A phenylalanine on the target's first helix is the landmark of this site, with several nanobody side chains gathered around its ring. The target is a nuclear transport factor 2 family protein from Aurantimonas sp. CSK15Z-1, possibly a single domain of it. All structures and outcomes here come from computer prediction, with no binding measured.

Target: MSDIEFAVRRFVEAFNASDWSGLAGLLAEDVAYDPAGGERLIGRQAVHEHLALQARKGRRTLEDLAVFRTEDAPRAALECTLRLDAAPDGARTRRAAALFFDIDDGWISRITAYERPAG

Starting nanobody: QVQLQESGGGLVQAGGSLRLSCAASGRTISTYTMGWFRQAPGKEREFVAAVFPRSGSPYNADSVKGRFTISRDNAKNTVSLQMNSLKPEDTAVYYCAALDPSGGHLFGWDYWGQGTQVTVSS

In silico complex, binder last:
Amino acid sequence: MSDIEFAVRRFVEAFNASDWSGLAGLLAEDVAYDPAGGERLIGRQAVHEHLALQARKGRRTLEDLAVFRTEDAPRAALECTLRLDAAPDGARTRRAAALFFDIDDGWISRITAYERPAG
Amino acid sequence: QVQLQESGGGLVQAGGSLRLSCAASGRTISTYTMGWFRQAPGKEREFVAAVFPRSGSPYNADSVKGRFTISRDNAKNTVSLQMNSLKPEDTAVYYCAALDPSGGHLFGWDYWGQGTQVTVSS
């Protein structure tokens, strides 16, 4: 088993549980997060606050996971489906998504997120 | 703090089965990722299997896929490893381990048991 793939699955588990404190605990203090929309966020607290704020708009779940890694570098890509169950009416949408992870000294140091636009 | 105690190790012939159990105390493990590692003499400790707390999804090392099954019982505060089709190369001390839900180093596990010996004879 690749430690990198397990690391990505730890991230997904926390994300799908809406466990923003646990998720932030996987990140480097100076993590760089490029969300699918908006500007880069720096630091665990900024990422935590961003994800918590997005969760108020509805529950987000990553599904249909495919994890890709390189042999030569501590990087991984996650191809998935992002499901949103929108509050308050529960309207459900699904979009293709990808997240790219850089890992440095056992911490996630960079996340870049992409989503396919709604049709 | 979580304390972990393994049981169920022993001597078994190749092709046989064993079921390891890990009892946790101090805290409920309902939010912890639980796992099993093993270490043969003169070798590095290696990952065997993990089970995530909320999804319940198992994650197995390639060397044991199809032969070993990890499961958890949150009501009994235990995790188990069913080991089938055992081979001499599965001989090792098996350790239960837990990941604190607060996060931490991606490849570090926070709590460890004392280990239980599994010996597979040909």
């Amino acid at each position: 088993m690749s430690d990198i793939e397990f690391a990505v699955r730890r991230f997904v588990e926390a994300f799908n549980a809406s466990d923003w404190s646990g998720l932030a605990g996987l990140l480097a203090e100076d993590v760089a997060y490029d969300p699918a929309g908006g500007e880069r966020l720096i630091g665990r607290q900024a990422v935590h606050e961003h994800l918590a704020l997005q969760a108020r708009k509805g529950r987000r779940t990553l599904e249909d996971l495919a994890v890709f890694r390189t042999e030569d570098a501590p990087r991984a890509a996650l191809e998935c489906t992002l499901r949103l169950d929108a509050a308050p009416d529960g309207a459900r949408t699904r979009r293709a998504a990808a997240l790219f992870f850089d890992i440095d000294d056992g911490w996630i140091s960079r996340i870049t997120a992409y989503e396919r636009p709604a049709g | 703090q979580v304390q972990l105690q393994e049981s169920g190790g022993g001597l078994v012939q190749a092709g046989g089965s064993l079921r390891l159990s890990c009892a946790a105390s101090g805290r409920t493990i309902s939010t912890y990722t639980m796992g099993w590692f093993r270490q043969a003499p003169g070798k590095e400790r290696e990952f065997v299997a993990a089970v995530f707390p909320r999804s319940g999804s198992p994650y197995n090392a390639d060397s044991v896929k199809g032969r070993f099954t990890i499961s958890r019982d949150n009501a009994k505060n235990t995790v188990s490893l069913q080991m089938n089709s055992l081979k001499p190369e599965d001989t090792a001390v098996y350790y239960c381990a837990a990941l604190d839900p607060s996060g931490g180093h991606l490849f570090g596990w926070d709590y460890w048991g004392q280990g239980t010996q599994v010996t597979v004879s040909s």

Numbering runs sequentially along each chain, not by an antibody scheme. The landmark is target F6, initially met by binder A50, F52 and Y59 from CDR2, and L99 and W109 from CDR3. Each step makes one or two swaps in the template, the best design so far.

## Step 1: H105G and F107Y

The H105G, F107Y variant is predicted to bind more avidly than the starting template. In CDR3, glycine gives up histidine's contacts with target D105, G106 and W107, keeps the backbone hydrogen bond to target R10, and takes over binder G104's bond to target G25. Tyrosine adds packing against target M1, S2 and F6 and a hydrogen bond to the D3 backbone. Either swap could be responsible, and both enter the template.

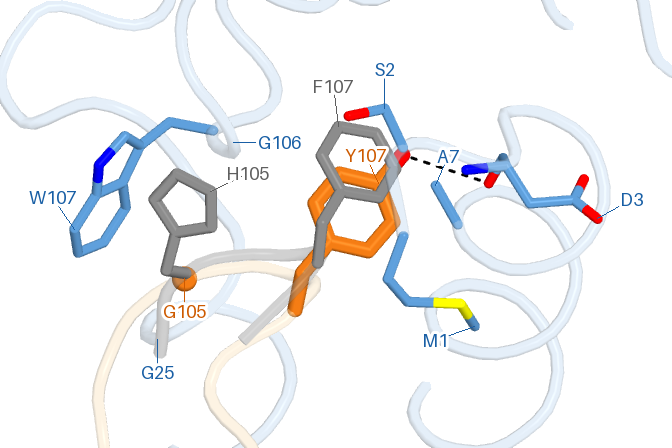
H105G and F107Y near target D3, G25 and W107, with old side chains gray, new ones orange and target residues blue. Dashes in these pictures mark polar contacts in a single prediction; only those that persist from model to model count as bonds in the text.

## Step 2: Y59W and P101D

Together, Y59W and P101D are expected to bind far less tightly than the template. Tryptophan still lies against target E5, F6 and R9 but loses tyrosine's hydrogen bond and packing with target D3. In CDR3, aspartate gains a salt bridge to target R10, though removing proline may loosen the loop. A new salt bridge does not guarantee a better interface.

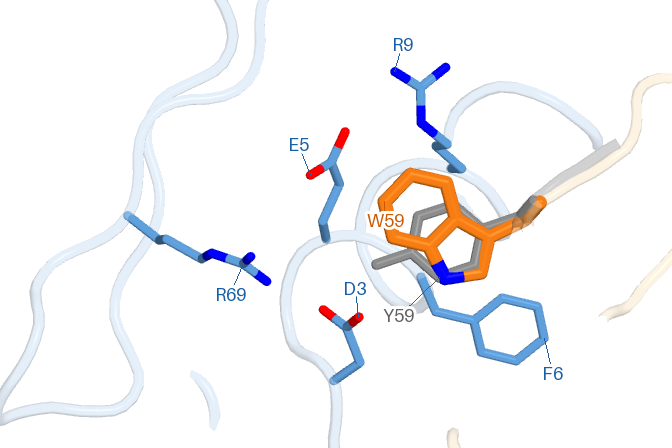
Y59W with target D3, E5, F6 and R9.

## Step 3: F52N and L106W

When F52N and L106W are applied, predicted binding weakens sharply, and the model cannot place the nanobody reliably. Binder F52 normally covers target F6, R9, R10 and E13, while binder L106 sits among target A7, L26, I103 and I108. Shrinking the first to a polar residue and enlarging the second could each spoil a hydrophobic fit.

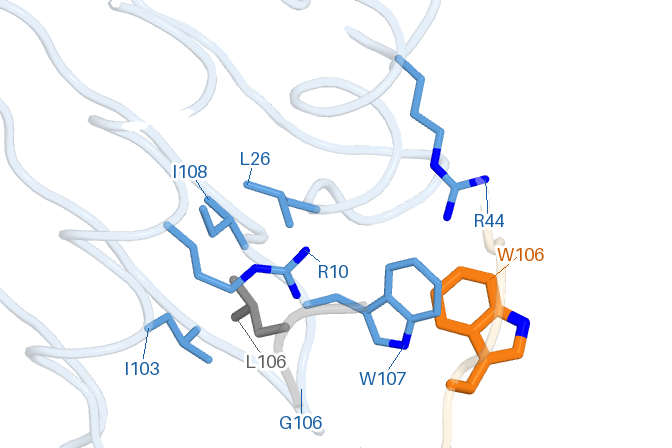
L106W laid onto the earlier pose, near target L26, I103 and I108.

## Step 4: S55E and L99H

The S55E, L99H variant is likely to bind far less avidly, and its modelled position is uncertain. Binder S55 in CDR2 hydrogen-bonds to target E13, so glutamate would bring like charges together. Histidine also puts a polar ring where binder L99 rests on target F6 and R10. Both are plausible costs.

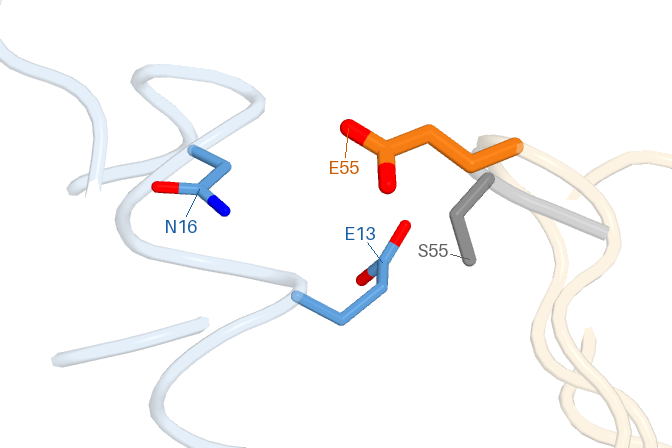
S55E with target E13 and N16.

## Step 5: F52M and Y107R

As a pair, F52M and Y107R are predicted to bind much less tightly, with no dependable binding geometry. Each removes an aromatic ring that touches target F6. Flexible methionine and charged arginine may be poor substitutes for those flat surfaces, but their effects cannot be separated.

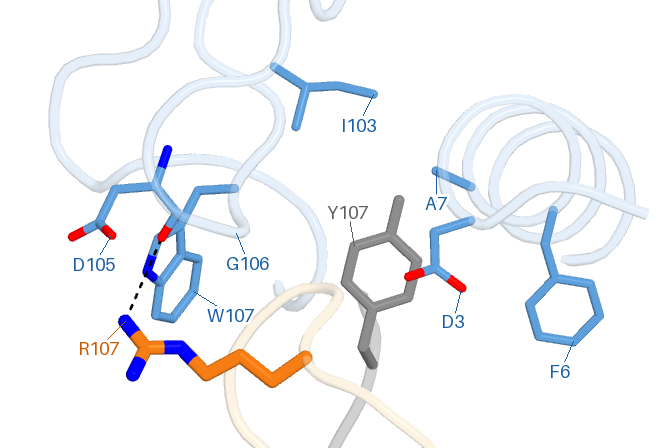
Y107R with target D3, F6, A7 and I103.

## Step 6: P53A and Y107F

With P53A and Y107F, predicted binding stays about the same. Phenylalanine keeps most of tyrosine's packing but loses target M1 and the bond to the D3 backbone. Alanine in CDR2 gives up proline's contact with target E13, and binder R54 and S55 lose their backbone bonds to it. New framework contacts, binder F47 with target D3 and binder D62 with target R69, may compensate. The template is unchanged.

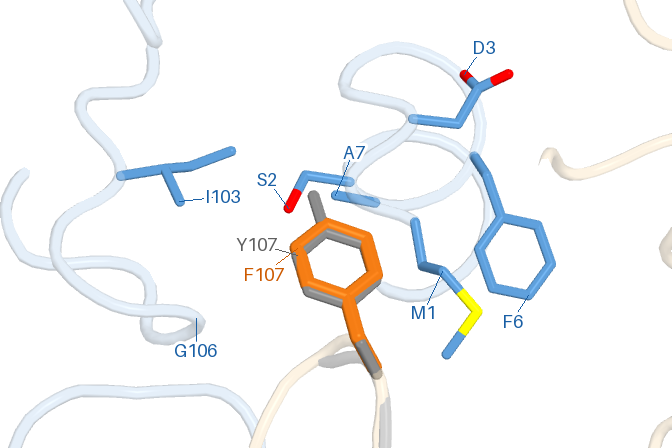
Y107F with target M1, S2, D3 and F6.

## Step 7: Y107D

The Y107D variant is expected to bind less avidly than the template. Aspartate makes only a hydrogen bond to the backbone of target M1, abandoning the ring's packing across target S2, D3, F6, A7 and G106. Since phenylalanine was tolerated in step 6, the ring probably matters more than the hydrogen bond.

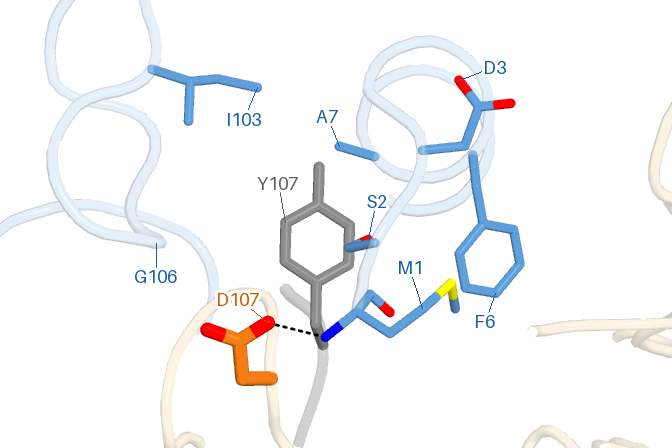
Y107D with target M1, D3, F6 and A7.

## Step 8: R54K

Taken alone, R54K is predicted to bind about as tightly as the template. Lysine repeats arginine's backbone hydrogen bond to target E13 and its packing on target A17. Neither contact seems to require arginine's particular head group, and the positive charge is preserved. The template keeps R54.

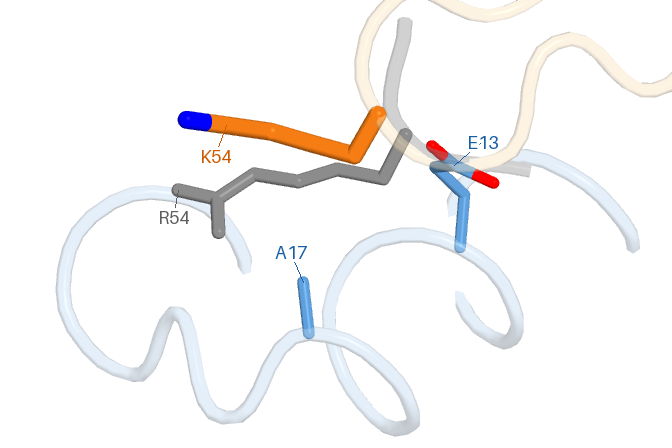
R54K with target E13 and A17.

## Step 9: Y59G and G104V

When Y59G and G104V are applied, modelled binding weakens greatly and the nanobody shifts. Glycine removes the ring that spanned target D3, E5, F6 and R9. Valine in CDR3 only grazes target R10 and E13, where glycine had brushed G25 and W107. Either lost packing or a more constrained loop could explain the move.

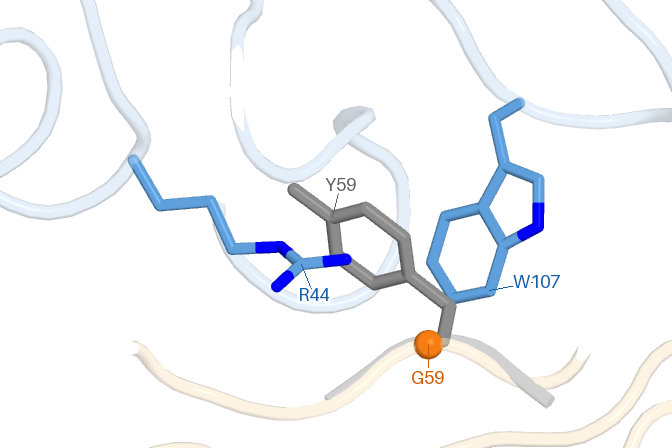
Y59G with target R44 and W107, the old binder laid onto the new pose.

## Step 10: S57D and G108R

The S57D, G108R variant is predicted to bind more avidly than the template. Neither original residue has a lasting target contact. Afterwards, D57 in CDR2 just reaches target R9, a suitable partner by charge, while R108 in CDR3 still makes no consistent contact. The contacts do little to explain the gain. Both swaps join the template.

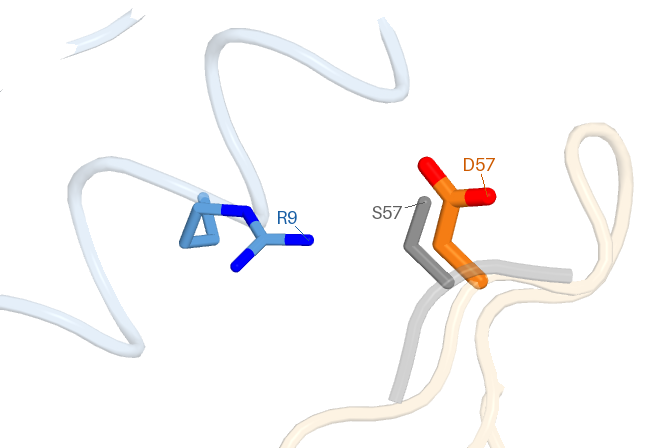
S57D with target R9.

## Step 11: L99R and G105N

Together, L99R and G105N are expected to bind far less tightly. Arginine loses leucine's packing on target F6 and brings a positive charge close to target R10. Asparagine trades glycine's backbone bonds to target R10 and G25 for contacts with target D105, G106 and W107, much like the original histidine. Repulsion is a plausible cause, though neither swap is isolated.

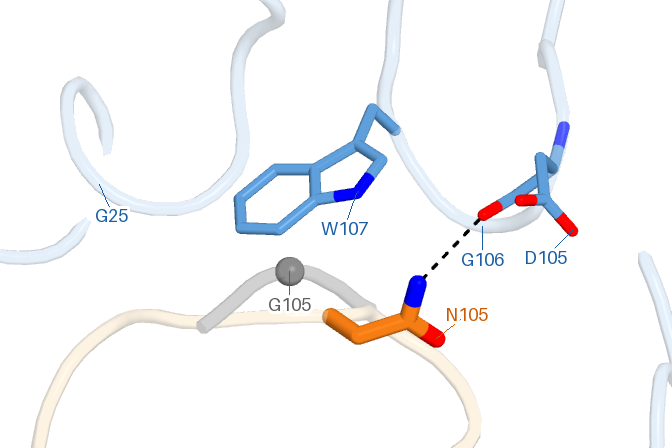
G105N with target G25, D105, G106 and W107.

## Step 12: L106F

When L106F is applied, predicted binding drops steeply. Phenylalanine touches the same hydrophobic pocket as leucine, but the backbone hydrogen bond to target R10 disappears. Next door, binder Y107 loses target F6, A7 and its bond to the D3 backbone. The larger ring apparently fits only by disturbing the loop.

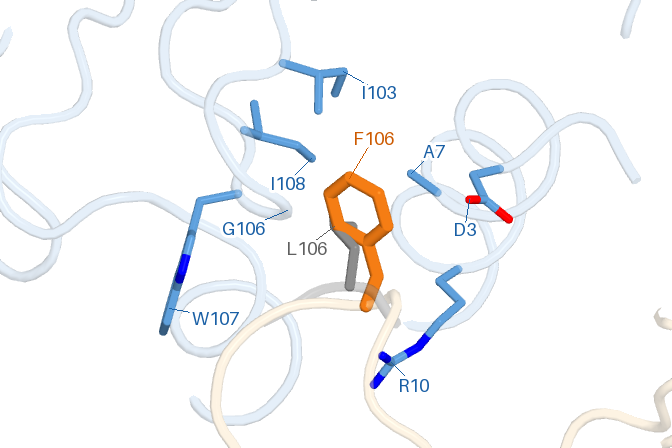
L106F with target A7, R10, I103 and I108.

## Step 13: A50R and L99A

The A50R, L99A variant is likely to bind far less avidly, and no trustworthy complex emerges. Binder A50 lightly touches target F6, so arginine may crowd that ring while bringing charge toward target R9. Alanine at 99 removes most of the side chain that packed on target F6 and R10.

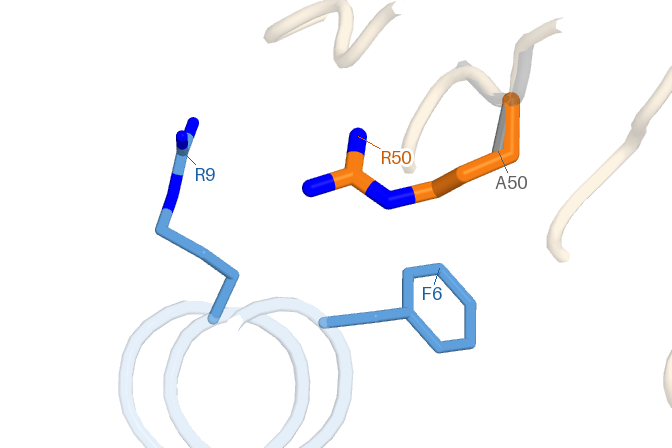
A50R laid onto the earlier pose, near target F6 and R9.

## Step 14: L106W

Taken alone, L106W is predicted to bind far less tightly. Tryptophan keeps the backbone bonds to target R10 and G106, but leaves target L26 and I108 for D3 and F6. Binder Y107 loses its hold on target S2 and D3. As with phenylalanine, extra bulk seems to unsettle the neighbor, and this swap could by itself account for the decline in step 3.

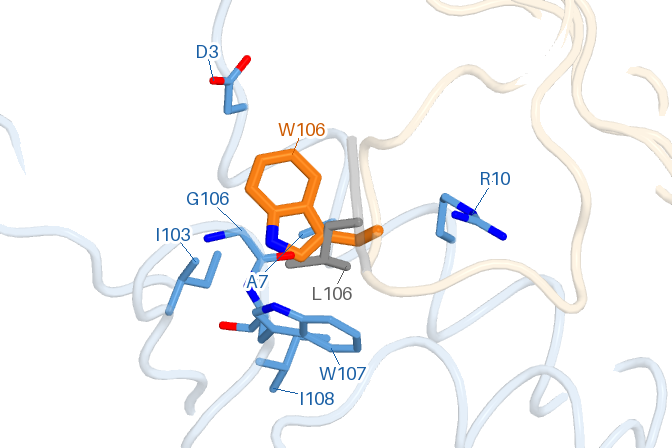
L106W with target D3, A7, I103 and I108.

## Step 15: Y59P and L106K

With Y59P and L106K, binding is expected to weaken greatly, and the model finds no convincing arrangement. Proline cannot reproduce tyrosine's broad packing or its hydrogen bond to target D3. Lysine would carry a charge into leucine's hydrophobic pocket, close to positive target R10. Either could be costly.

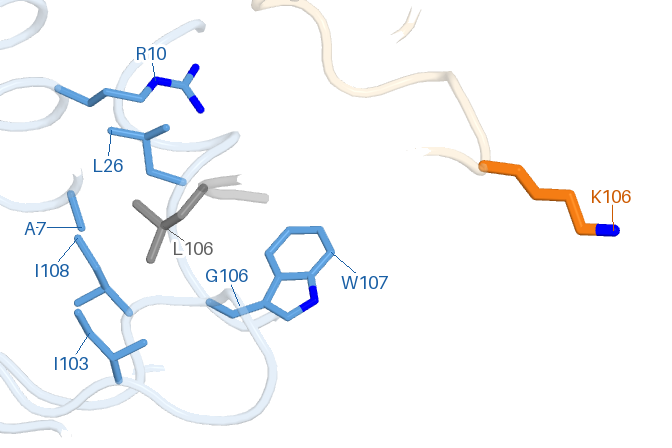
L106K laid onto the earlier pose, near target R10, L26, I103 and I108.

## Step 16: L106H and Y107V

The L106H, Y107V variant is predicted to bind much less avidly. Histidine contacts only target W107, giving up the rest of the pocket and leucine's backbone bonds. Valine retains only target F6 from tyrosine's broad footprint. Binder Y59 also loses its packing on target D3, suggesting that the disturbance spreads beyond CDR3.

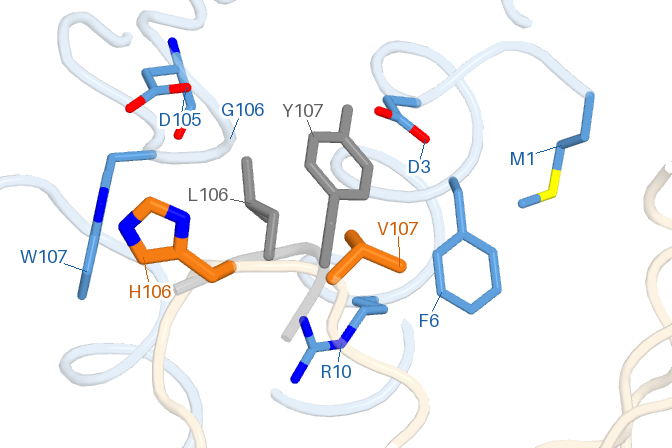
L106H and Y107V with target D3, F6, R10 and W107.

## Step 17: P53A

Taken alone, P53A is expected to bind more tightly than the template. Unlike proline, alanine has a backbone NH, and its backbone now hydrogen-bonds to target E13. Binder S55 loses its side-chain bond there, while binder F47 and A50 gain packing on target F6. In step 6 this swap formed no such bond, but it came with Y107F and preceded S57D and G108R, so context appears to matter. P53A enters the template.

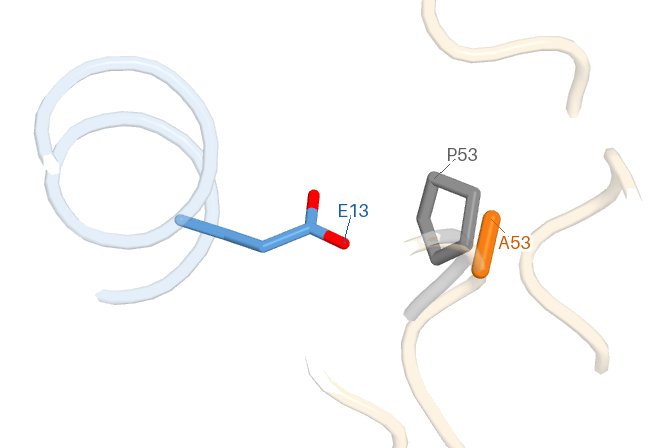
P53A with target E13.

## What the target wants

The best design carries P53A, S57D, H105G, F107Y and G108R, and is predicted to bind far better than the starting nanobody.

Final nanobody: QVQLQESGGGLVQAGGSLRLSCAASGRTISTYTMGWFRQAPGKEREFVAAVFARSGDPYNADSVKGRFTISRDNAKNTVSLQMNSLKPEDTAVYYCAALDPSGGGLYRWDYWGQGTQVTVSS

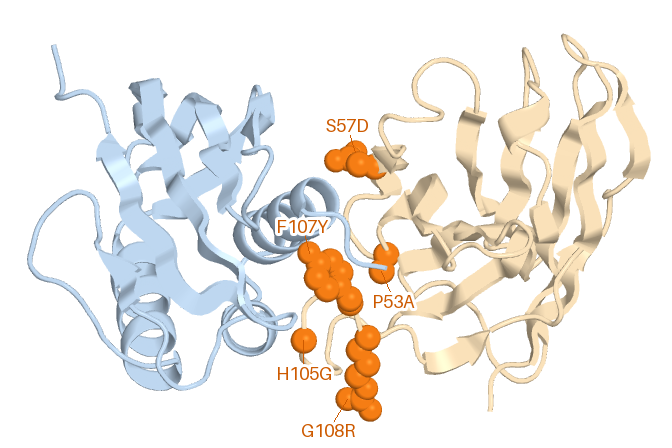
The final complex, with the target pale blue, the binder pale orange and side chains that differ from the start as orange spheres.

The predictions favor a mostly hydrophobic collar around target F6, built from binder T33, F47, A50, F52, Y59, L99, Y107 and W109. They favor keeping rings at 52 and 59 and leucine at 99, although these were only changed in pairs. The clearest preference is at binder 106, where leucine suits the pocket of target A7, L26, I103 and I108 and larger aromatics do not. Binder 107 wants an aromatic ring, with tyrosine also bonding to the target's backbone.

The favored polar contacts rely heavily on the binder's backbone: positions 53 to 55 hold target E13, while 101, 105 and 106 hold target R10. Alanine suits 53, glycine is favored at 105 alongside Y107, and either arginine or lysine serves at 54. Aspartate at 57 and arginine at 108 are supported only as a pair.

The predictions argue against bulk at binder 106 and aspartate in place of the ring at 107. More tentatively, they discourage polar or charged residues at 106, stripping the collar around target F6, and placing like charges beside target R10 or E13.